An asparagine, its amide able both to donate and to accept hydrogen bonds, lies among isoleucines and alanines on a helix near the N-terminus of the target, a bacterial DNA-binding protein. The binder is an antibody Fv, numbered sequentially along each chain. All structures and outcomes described here come from computer modelling of the interface, and none is measured.

Target sequence: MTKADVVNIIANATGLTKVETEAVVNGFISTIRDALKEGNGIEIRGFGTFKVREKRPRVARNPRTGEKVNIPNKFVPIFKPSKELKNLVDNQHKRL

Starting design: VH: QVQLQESGPGLVKPSQTLSLTCSFSGFSDPLSLHAVGWIRQPSGKGLEWLAYINFNDRARYNPSLKSRLTISKDTSKNQVSLKITSVTAADTAVYFCARTEFFPLAYWGQGTLVTVSS VL: DIQMTQSTSSLSASVGDRVTITCRASQRIGYQLAWYQQKPGKAVKLLIYYHSYVYSGVPSRFSGSGSGTDYTLTISSLQQEDFATYFCQQDFNGISTFGQGTKLEIK

A model of the two together, with the target as the first chain:
Amino acid sequence: MTKADVVNIIANATGLTKVETEAVVNGFISTIRDALKEGNGIEIRGFGTFKVREKRPRVARNPRTGEKVNIPNKFVPIFKPSKELKNLVDNQHKRL
Amino acid sequence: QVQLQESGPGLVKPSQTLSLTCSFSGFSDPLSLHAVGWIRQPSGKGLEWLAYINFNDRARYNPSLKSRLTISKDTSKNQVSLKITSVTAADTAVYFCARTEFFPLAYWGQGTLVTVSS
Amino acid sequence: DIQMTQSTSSLSASVGDRVTITCRASQRIGYQLAWYQQKPGKAVKLLIYYHSYVYSGVPSRFSGSGSGTDYTLTISSLQQEDFATYFCQQDFNGISTFGQGTKLEIK
């Protein structure tokens, strides 16, 4: 399922035009992206939290040569599901 | 417990207005983009969608029947009503109400038979 | 209006068979397709939504797929309780239509 499919589903359910719905969906995505870019999080109660996590710098060895490789710090976007979402998914699949 | 129950007149004379009521309970999802709709089935025939009314009171109608249909909602009573004007024998069917969970009609009533006869 | 065609009105099969029921849309409808089961004297049941998503409580032998304008419902190993009529439904543009139905009879 793509973004275009999601836009069609929401437009049909709400009665908004596809153009209006796409603008809203794009705005939601852009708001999350821009918050993460600035190091901020977005919490959606009952669903989860979008936030940035730092992966600490470390030293590893190349498994092929044995040479030391310095891996610099890295900032990654993450999604942390809420307890409610985790339980919903787990319960639904156990009933199957 | 999710429940839908149709209520209708059973028998209606030709040219009269058919009025149906759907009562529903047990829905609590605050993120739902729900709608309640009416579907009918003449004896031995397929399903025909009549109308939906959604959470923001927007109504949609089967275009072939649009001039005769009115759907309305009473949120305080958890009821949705359908009126069909100028009925004929062709309107004899089992009438179902059903509720969408974000498109599909996940919850259906058991149906109520309406007979249009002199 | 978008027409949904179930070209097979009746289908006979034996318990344990793999059964495929088809539905064709008159135009592209994407994911806006559902499958329903109707048994005499019983409420209609949702089986499949968004053309391939299996609804909660539906046995795993039921699956759906779609390609272009062609949609299929598959029962991988037919059971006695699967004797029913099956309908497809589209809701792409806010105007819903159903296929004519396919009655599945068990030999």

The first mutant combines heavy-chain R58->H with light-chain Y50->A, Y53->M and F92->L. The starting design cannot be placed reliably on the target, so the original contacts are unknown. The mutant ranks worse. Its own placement is equally uncertain, leaving the result unexplained.

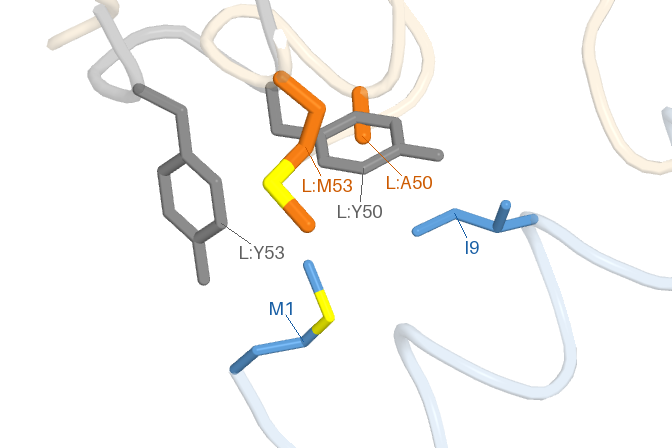
Light-chain Y50->A and Y53->M are shown with target M1 and I9, with old side chains gray, new ones orange and target residues blue. Here and below, any dashes link polar atoms that lie close in one sampled model; only those that persist from model to model count as bonds in the text.

Again from the unplaced starting design, heavy-chain L33->D and R58->M are tried with light-chain F92->Y and N93->Y. Predicted binding is reduced. There is no dependable geometry to interpret, and the starting sequence remains the working design.

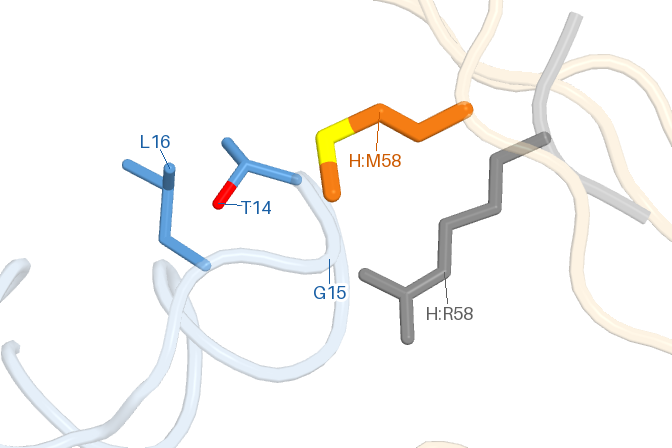
Heavy-chain R58->M is shown with target T14, G15 and L16.

Heavy-chain F102->L and light-chain Y31->V and S96->Y likewise replace residues with no assignable contacts. This mutant ranks better and becomes the working design. The complex is now defined: heavy-chain L102 in CDR-H3 rests against target I9 and A13, and light-chain V31 in CDR-L1 against target D5, while light-chain Y96 makes no lasting contact. Compact aliphatic groups may fit this helix better than aromatic rings, although no substitution is tested alone.

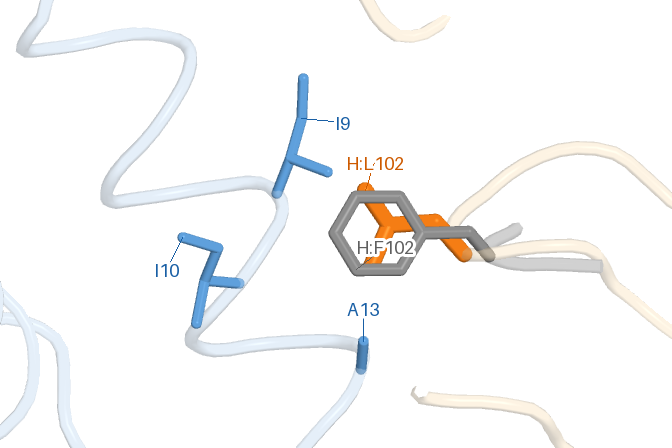
Heavy-chain F102->L is shown with target I9, I10 and A13.

The next mutant carries heavy-chain F103->M, at a position without stable contact, and light-chain Y53->W and F92->Y. Y53 lies against target M1, while F92 meets target N8 and hydrogen-bonds through its backbone to target N12. The calculation favors the combination, which is kept. W53 still covers M1, Y92 adds a backbone hydrogen bond to N8, and M103 remains unengaged. Since the added bond does not use the tyrosine hydroxyl, a shift in CDR-L3 may contribute.

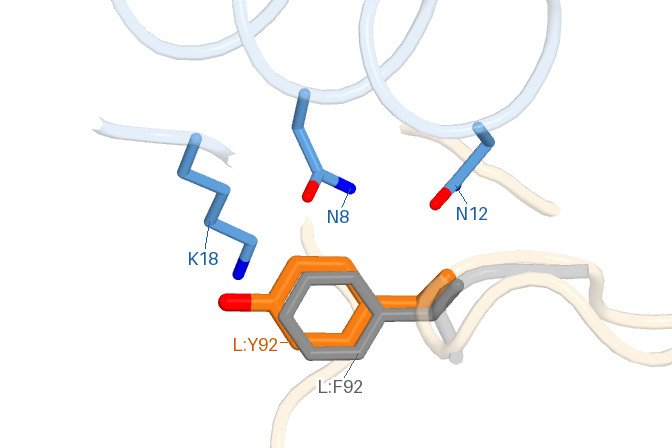
Light-chain F92->Y is shown with target N8, N12 and K18.

Heavy-chain H34->Y is then joined by light-chain D91->S, N93->D and Y96->F. The D91 backbone bonds to target N12, which N93 only grazes; H34 and Y96 have no consistent partner. Predicted binding is improved, and all four are carried forward. Contacts at these positions are unchanged, but heavy-chain L102 now lies steadily against target A13, and heavy-chain M103 against target N12 and A13. The benefit may therefore be indirect, through better seating of CDR-H3.

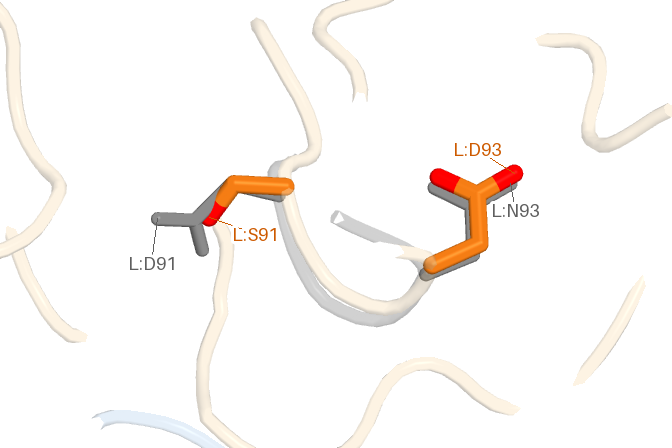
Light-chain D91->S and N93->D are shown, with no target residue near enough to draw.

Light-chain V31->A, Q32->R and D93->N follow. V31 touches target M1 and D5, Q32 hydrogen-bonds to target N8 while lying against I9, and D93 brushes target N12. The mutant ranks far worse and loses any reliable placement. Alanine offers less packing surface, and arginine may be too long for the space the glutamine amide occupies.

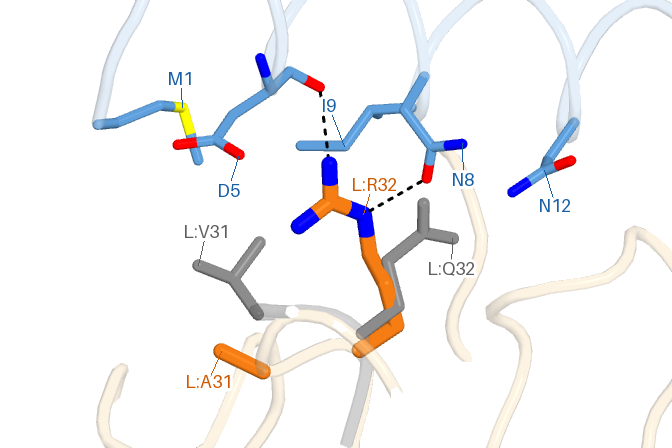
Light-chain Q32->R and V31->A are shown with target M1, D5, N8, I9 and N12.

Another mutant combines heavy-chain L102->A with light-chain V31->Y and G94->H. These replace, respectively, the leucine on target I9 and A13, the valine on target M1 and D5, and a glycine whose backbone bonds to target N12. Predicted binding is greatly reduced. Neither A102 nor Y31 holds a contact, H94 meets target A11, and light-chain Q32 loses its bond to target N8. Heavy-chain M103 moves to target I9 and heavy-chain L33 settles on target I10, suggesting that the changes in size displace the helix.

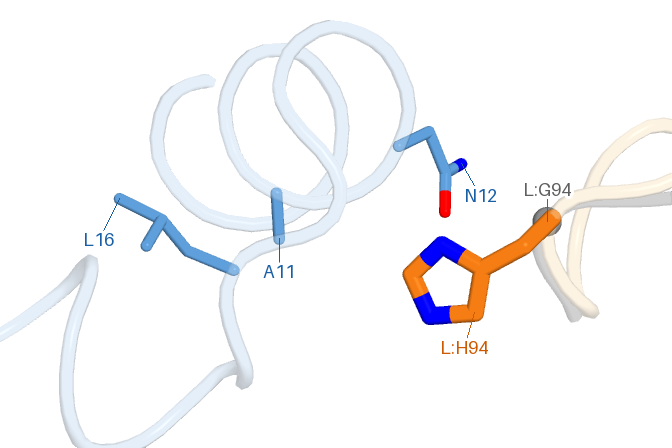
Light-chain G94->H is shown with target A11, N12 and L16.

Heavy-chain L33->S and F55->H are tested with light-chain Y50->F. On the target, L33 skims I10, A13 and T14, F55 rests on T14, and Y50 covers M1 and I9. The calculation strongly disfavors this mutant. F50 retains both partners, but H55 leaves T14, and heavy-chain N54 and L102 lose their hydrogen bond and packing, respectively, with target A13. The smaller, more polar heavy-chain residues may support the end of the helix poorly, though a role for the missing hydroxyl cannot be excluded.

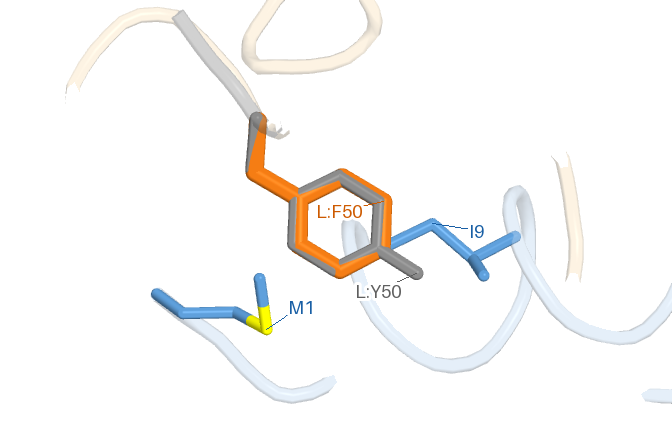
Light-chain Y50->F is shown with target M1 and I9.

Heavy-chain N56->L and E101->D come with light-chain I29->V and V31->I. Of the old residues, only V31 engages the target, at M1 and D5. Predicted binding is essentially unchanged, and the working design stands. I31 keeps both contacts and L56 grazes target T14, while heavy-chain L102 slips off target A13. Light-chain position 31 apparently tolerates another beta-branched aliphatic residue.

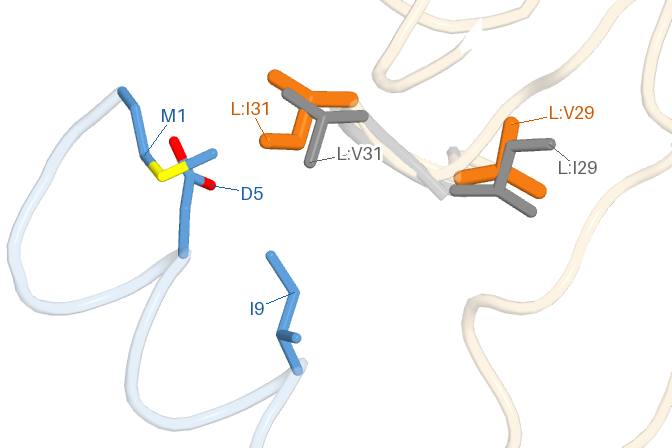
Light-chain V31->I and I29->V are shown with target M1, D5 and I9.

Next are heavy-chain R58->V and light-chain Q32->F, Y50->M and S91->D. On the target, R58 bonds to the G15 backbone, Q32 engages N8 and I9, Y50 spans M1 and I9, and the S91 backbone bonds to N12. The mutant ranks worse. V58 only brushes T14 and G15, F32 touches D5, N8 and I9 without a hydrogen bond, and M50 reaches only M1. D91 keeps its bond, but CDR-H3 packing on target N12 and A13 disappears. The added contacts, including some from heavy-chain L33 and N54, seem not to repay these losses.

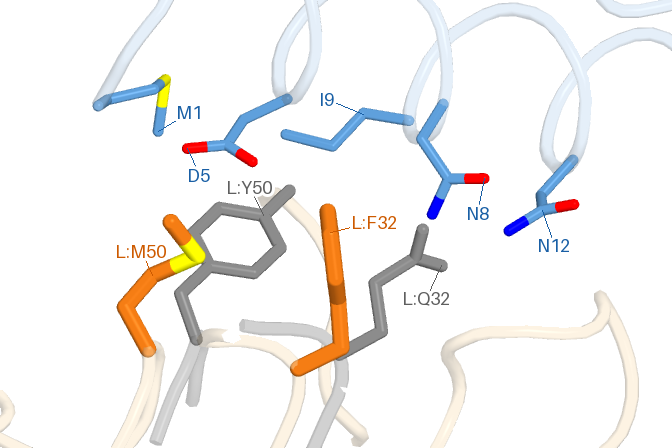
Light-chain Q32->F and Y50->M are shown with target M1, D5, N8, I9 and N12.

Heavy-chain L102->F and light-chain V31->W and S91->R enlarge the residues facing target I9 and A13, M1 and D5, and N12, respectively. Predicted binding is reduced. W31 keeps its partners and R91 engages N12 more extensively, but F102 scarcely reaches I9, light-chain Q32 loses its packing there, and heavy-chain M103 leaves N12 and A13. The added bulk may hold neighboring residues away from the helix.

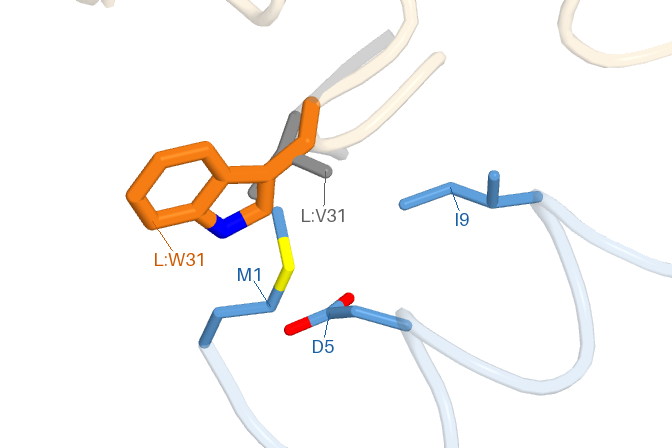
Light-chain V31->W is shown with target M1, D5 and I9.

Heavy-chain Y52->N and L102->V are combined with light-chain V31->K and Q32->R. Y52 lightly touches target N12, while the other three together cover target M1, D5, N8, I9 and A13. This mutant ranks far worse, and no trustworthy complex emerges. Both mutants containing R32 share this fate, which casts suspicion on the arginine, but both also replace V31.

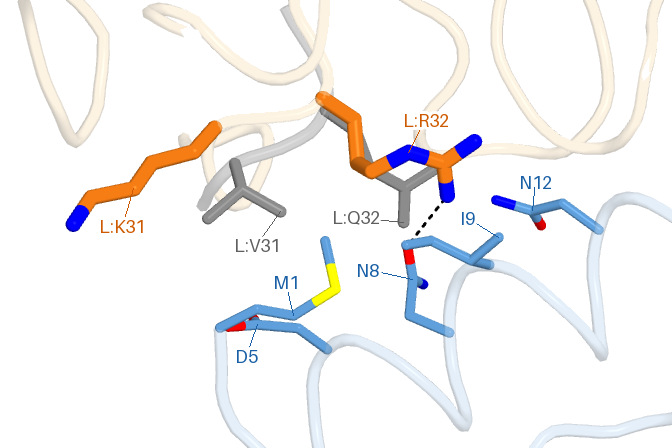
Light-chain Q32->R and V31->K are shown with target M1, D5, N8, I9 and N12.

Light-chain Y50->V, S56->T and S91->E alter the ring on target M1 and I9, a serine hydrogen-bonded to target Q92, and the serine whose backbone bonds to target N12. Predicted binding is sharply reduced. The placement becomes too uncertain to assign contacts, so loss of the ring and a larger, charged residue at 91 are only candidate causes.

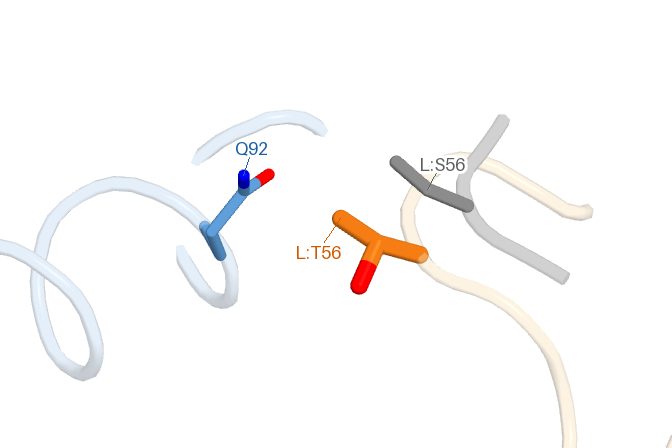
Light-chain S56->T is shown with target Q92.

Heavy-chain L31->Y and P104->V and light-chain F96->Y all replace residues without persistent target contacts. The mutant is favored by the calculation and becomes the working design. Heavy-chain Y31 in CDR-H1 lies against target I44 and hydrogen-bonds to the backbone of target R45. V104 and Y96 remain unengaged, and heavy-chain L102 loses target A13. Extending the interface beyond the helix is a plausible reason for the gain, since tyrosine offers both a packing surface and a polar tip, but the other substitutions may also contribute.

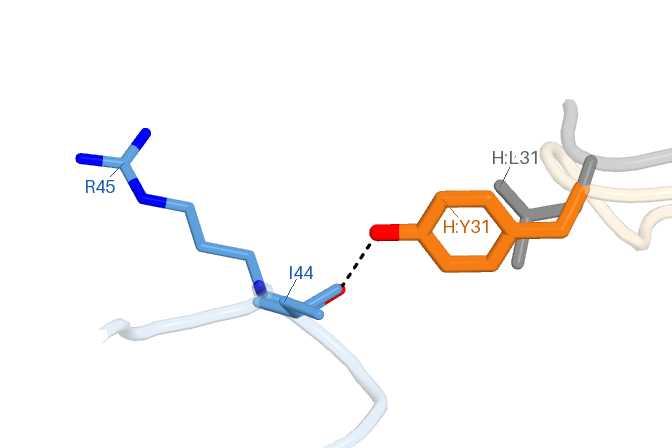
Heavy-chain L31->Y is shown with target I44 and R45.

On this background, light-chain Q32->N, Y50->W and Y92->P change the residues meeting target N8 and I9, M1 and I9, and N8 and N12, respectively. The mutant ranks far worse. W50 preserves its contacts, but N32 disengages, P92 keeps only the bond to N12, and light-chain V31 leaves target M1. Asparagine is shorter than glutamine and proline lacks a backbone NH, which could explain the release of N8. New packing by heavy-chain L33 and light-chain S56 does not appear to compensate.

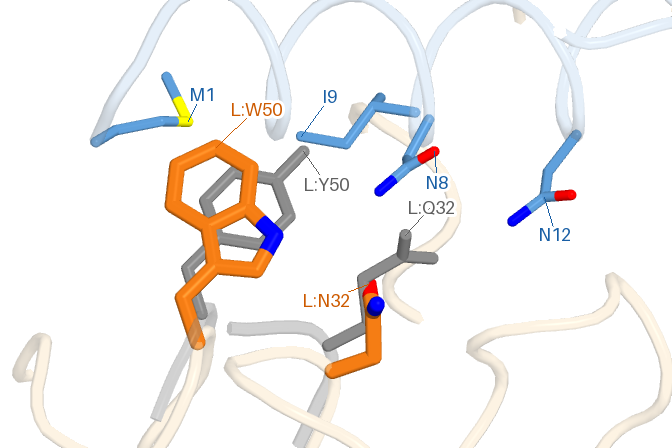
Light-chain Y50->W and Q32->N are shown with target M1, N8, I9 and N12.

The best design overall is thus the one that introduces heavy-chain Y31. It ranks far better than the start and has a confidently predicted interface. It carries heavy-chain L31->Y, H34->Y, F102->L, F103->M and P104->V, and light-chain Y31->V, Y53->W, D91->S, F92->Y, N93->D and S96->Y.

Final design: VH: QVQLQESGPGLVKPSQTLSLTCSFSGFSDPYSLYAVGWIRQPSGKGLEWLAYINFNDRARYNPSLKSRLTISKDTSKNQVSLKITSVTAADTAVYFCARTELMVLAYWGQGTLVTVSS VL: DIQMTQSTSSLSASVGDRVTITCRASQRIGVQLAWYQQKPGKAVKLLIYYHSWVYSGVPSRFSGSGSGTDYTLTISSLQQEDFATYFCQQSYDGIYTFGQGTKLEIK

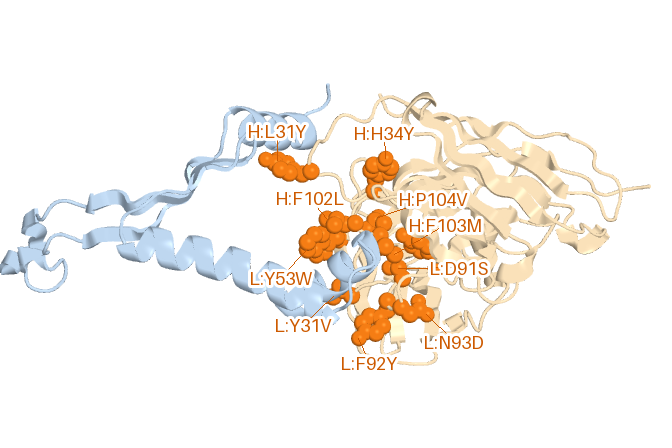
The final complex is shown with the target pale blue, the binder pale orange and side chains that differ from the start as orange spheres.

The predictions favor a binder that covers the nonpolar face of the target helix while satisfying its asparagines, N8 and N12. In the light chain, this means valine or isoleucine at 31 against target M1 and D5, glutamine at 32 for N8, tyrosine at 50 over M1 and I9, and an aromatic residue at 53 on M1. The backbones of light-chain S91 and Y92 supply further bonds to the asparagines, and S56 reaches target Q92.

In the heavy chain, the predictions favor medium-sized hydrophobic residues, L102 and M103, against target I9, N12 and A13, with L33 and F55 on target T14. Polar N54 and R58 bond to the target backbone from A13 to G15, and Y31 extends to target I44 and R45. With the caution that every substitution is tested in a group, the calculations argue against replacing light-chain Q32 or Y50, placing a charge at light-chain 91 or proline at 92, putting a large ring at light-chain 31, and either shrinking or enlarging heavy-chain L102.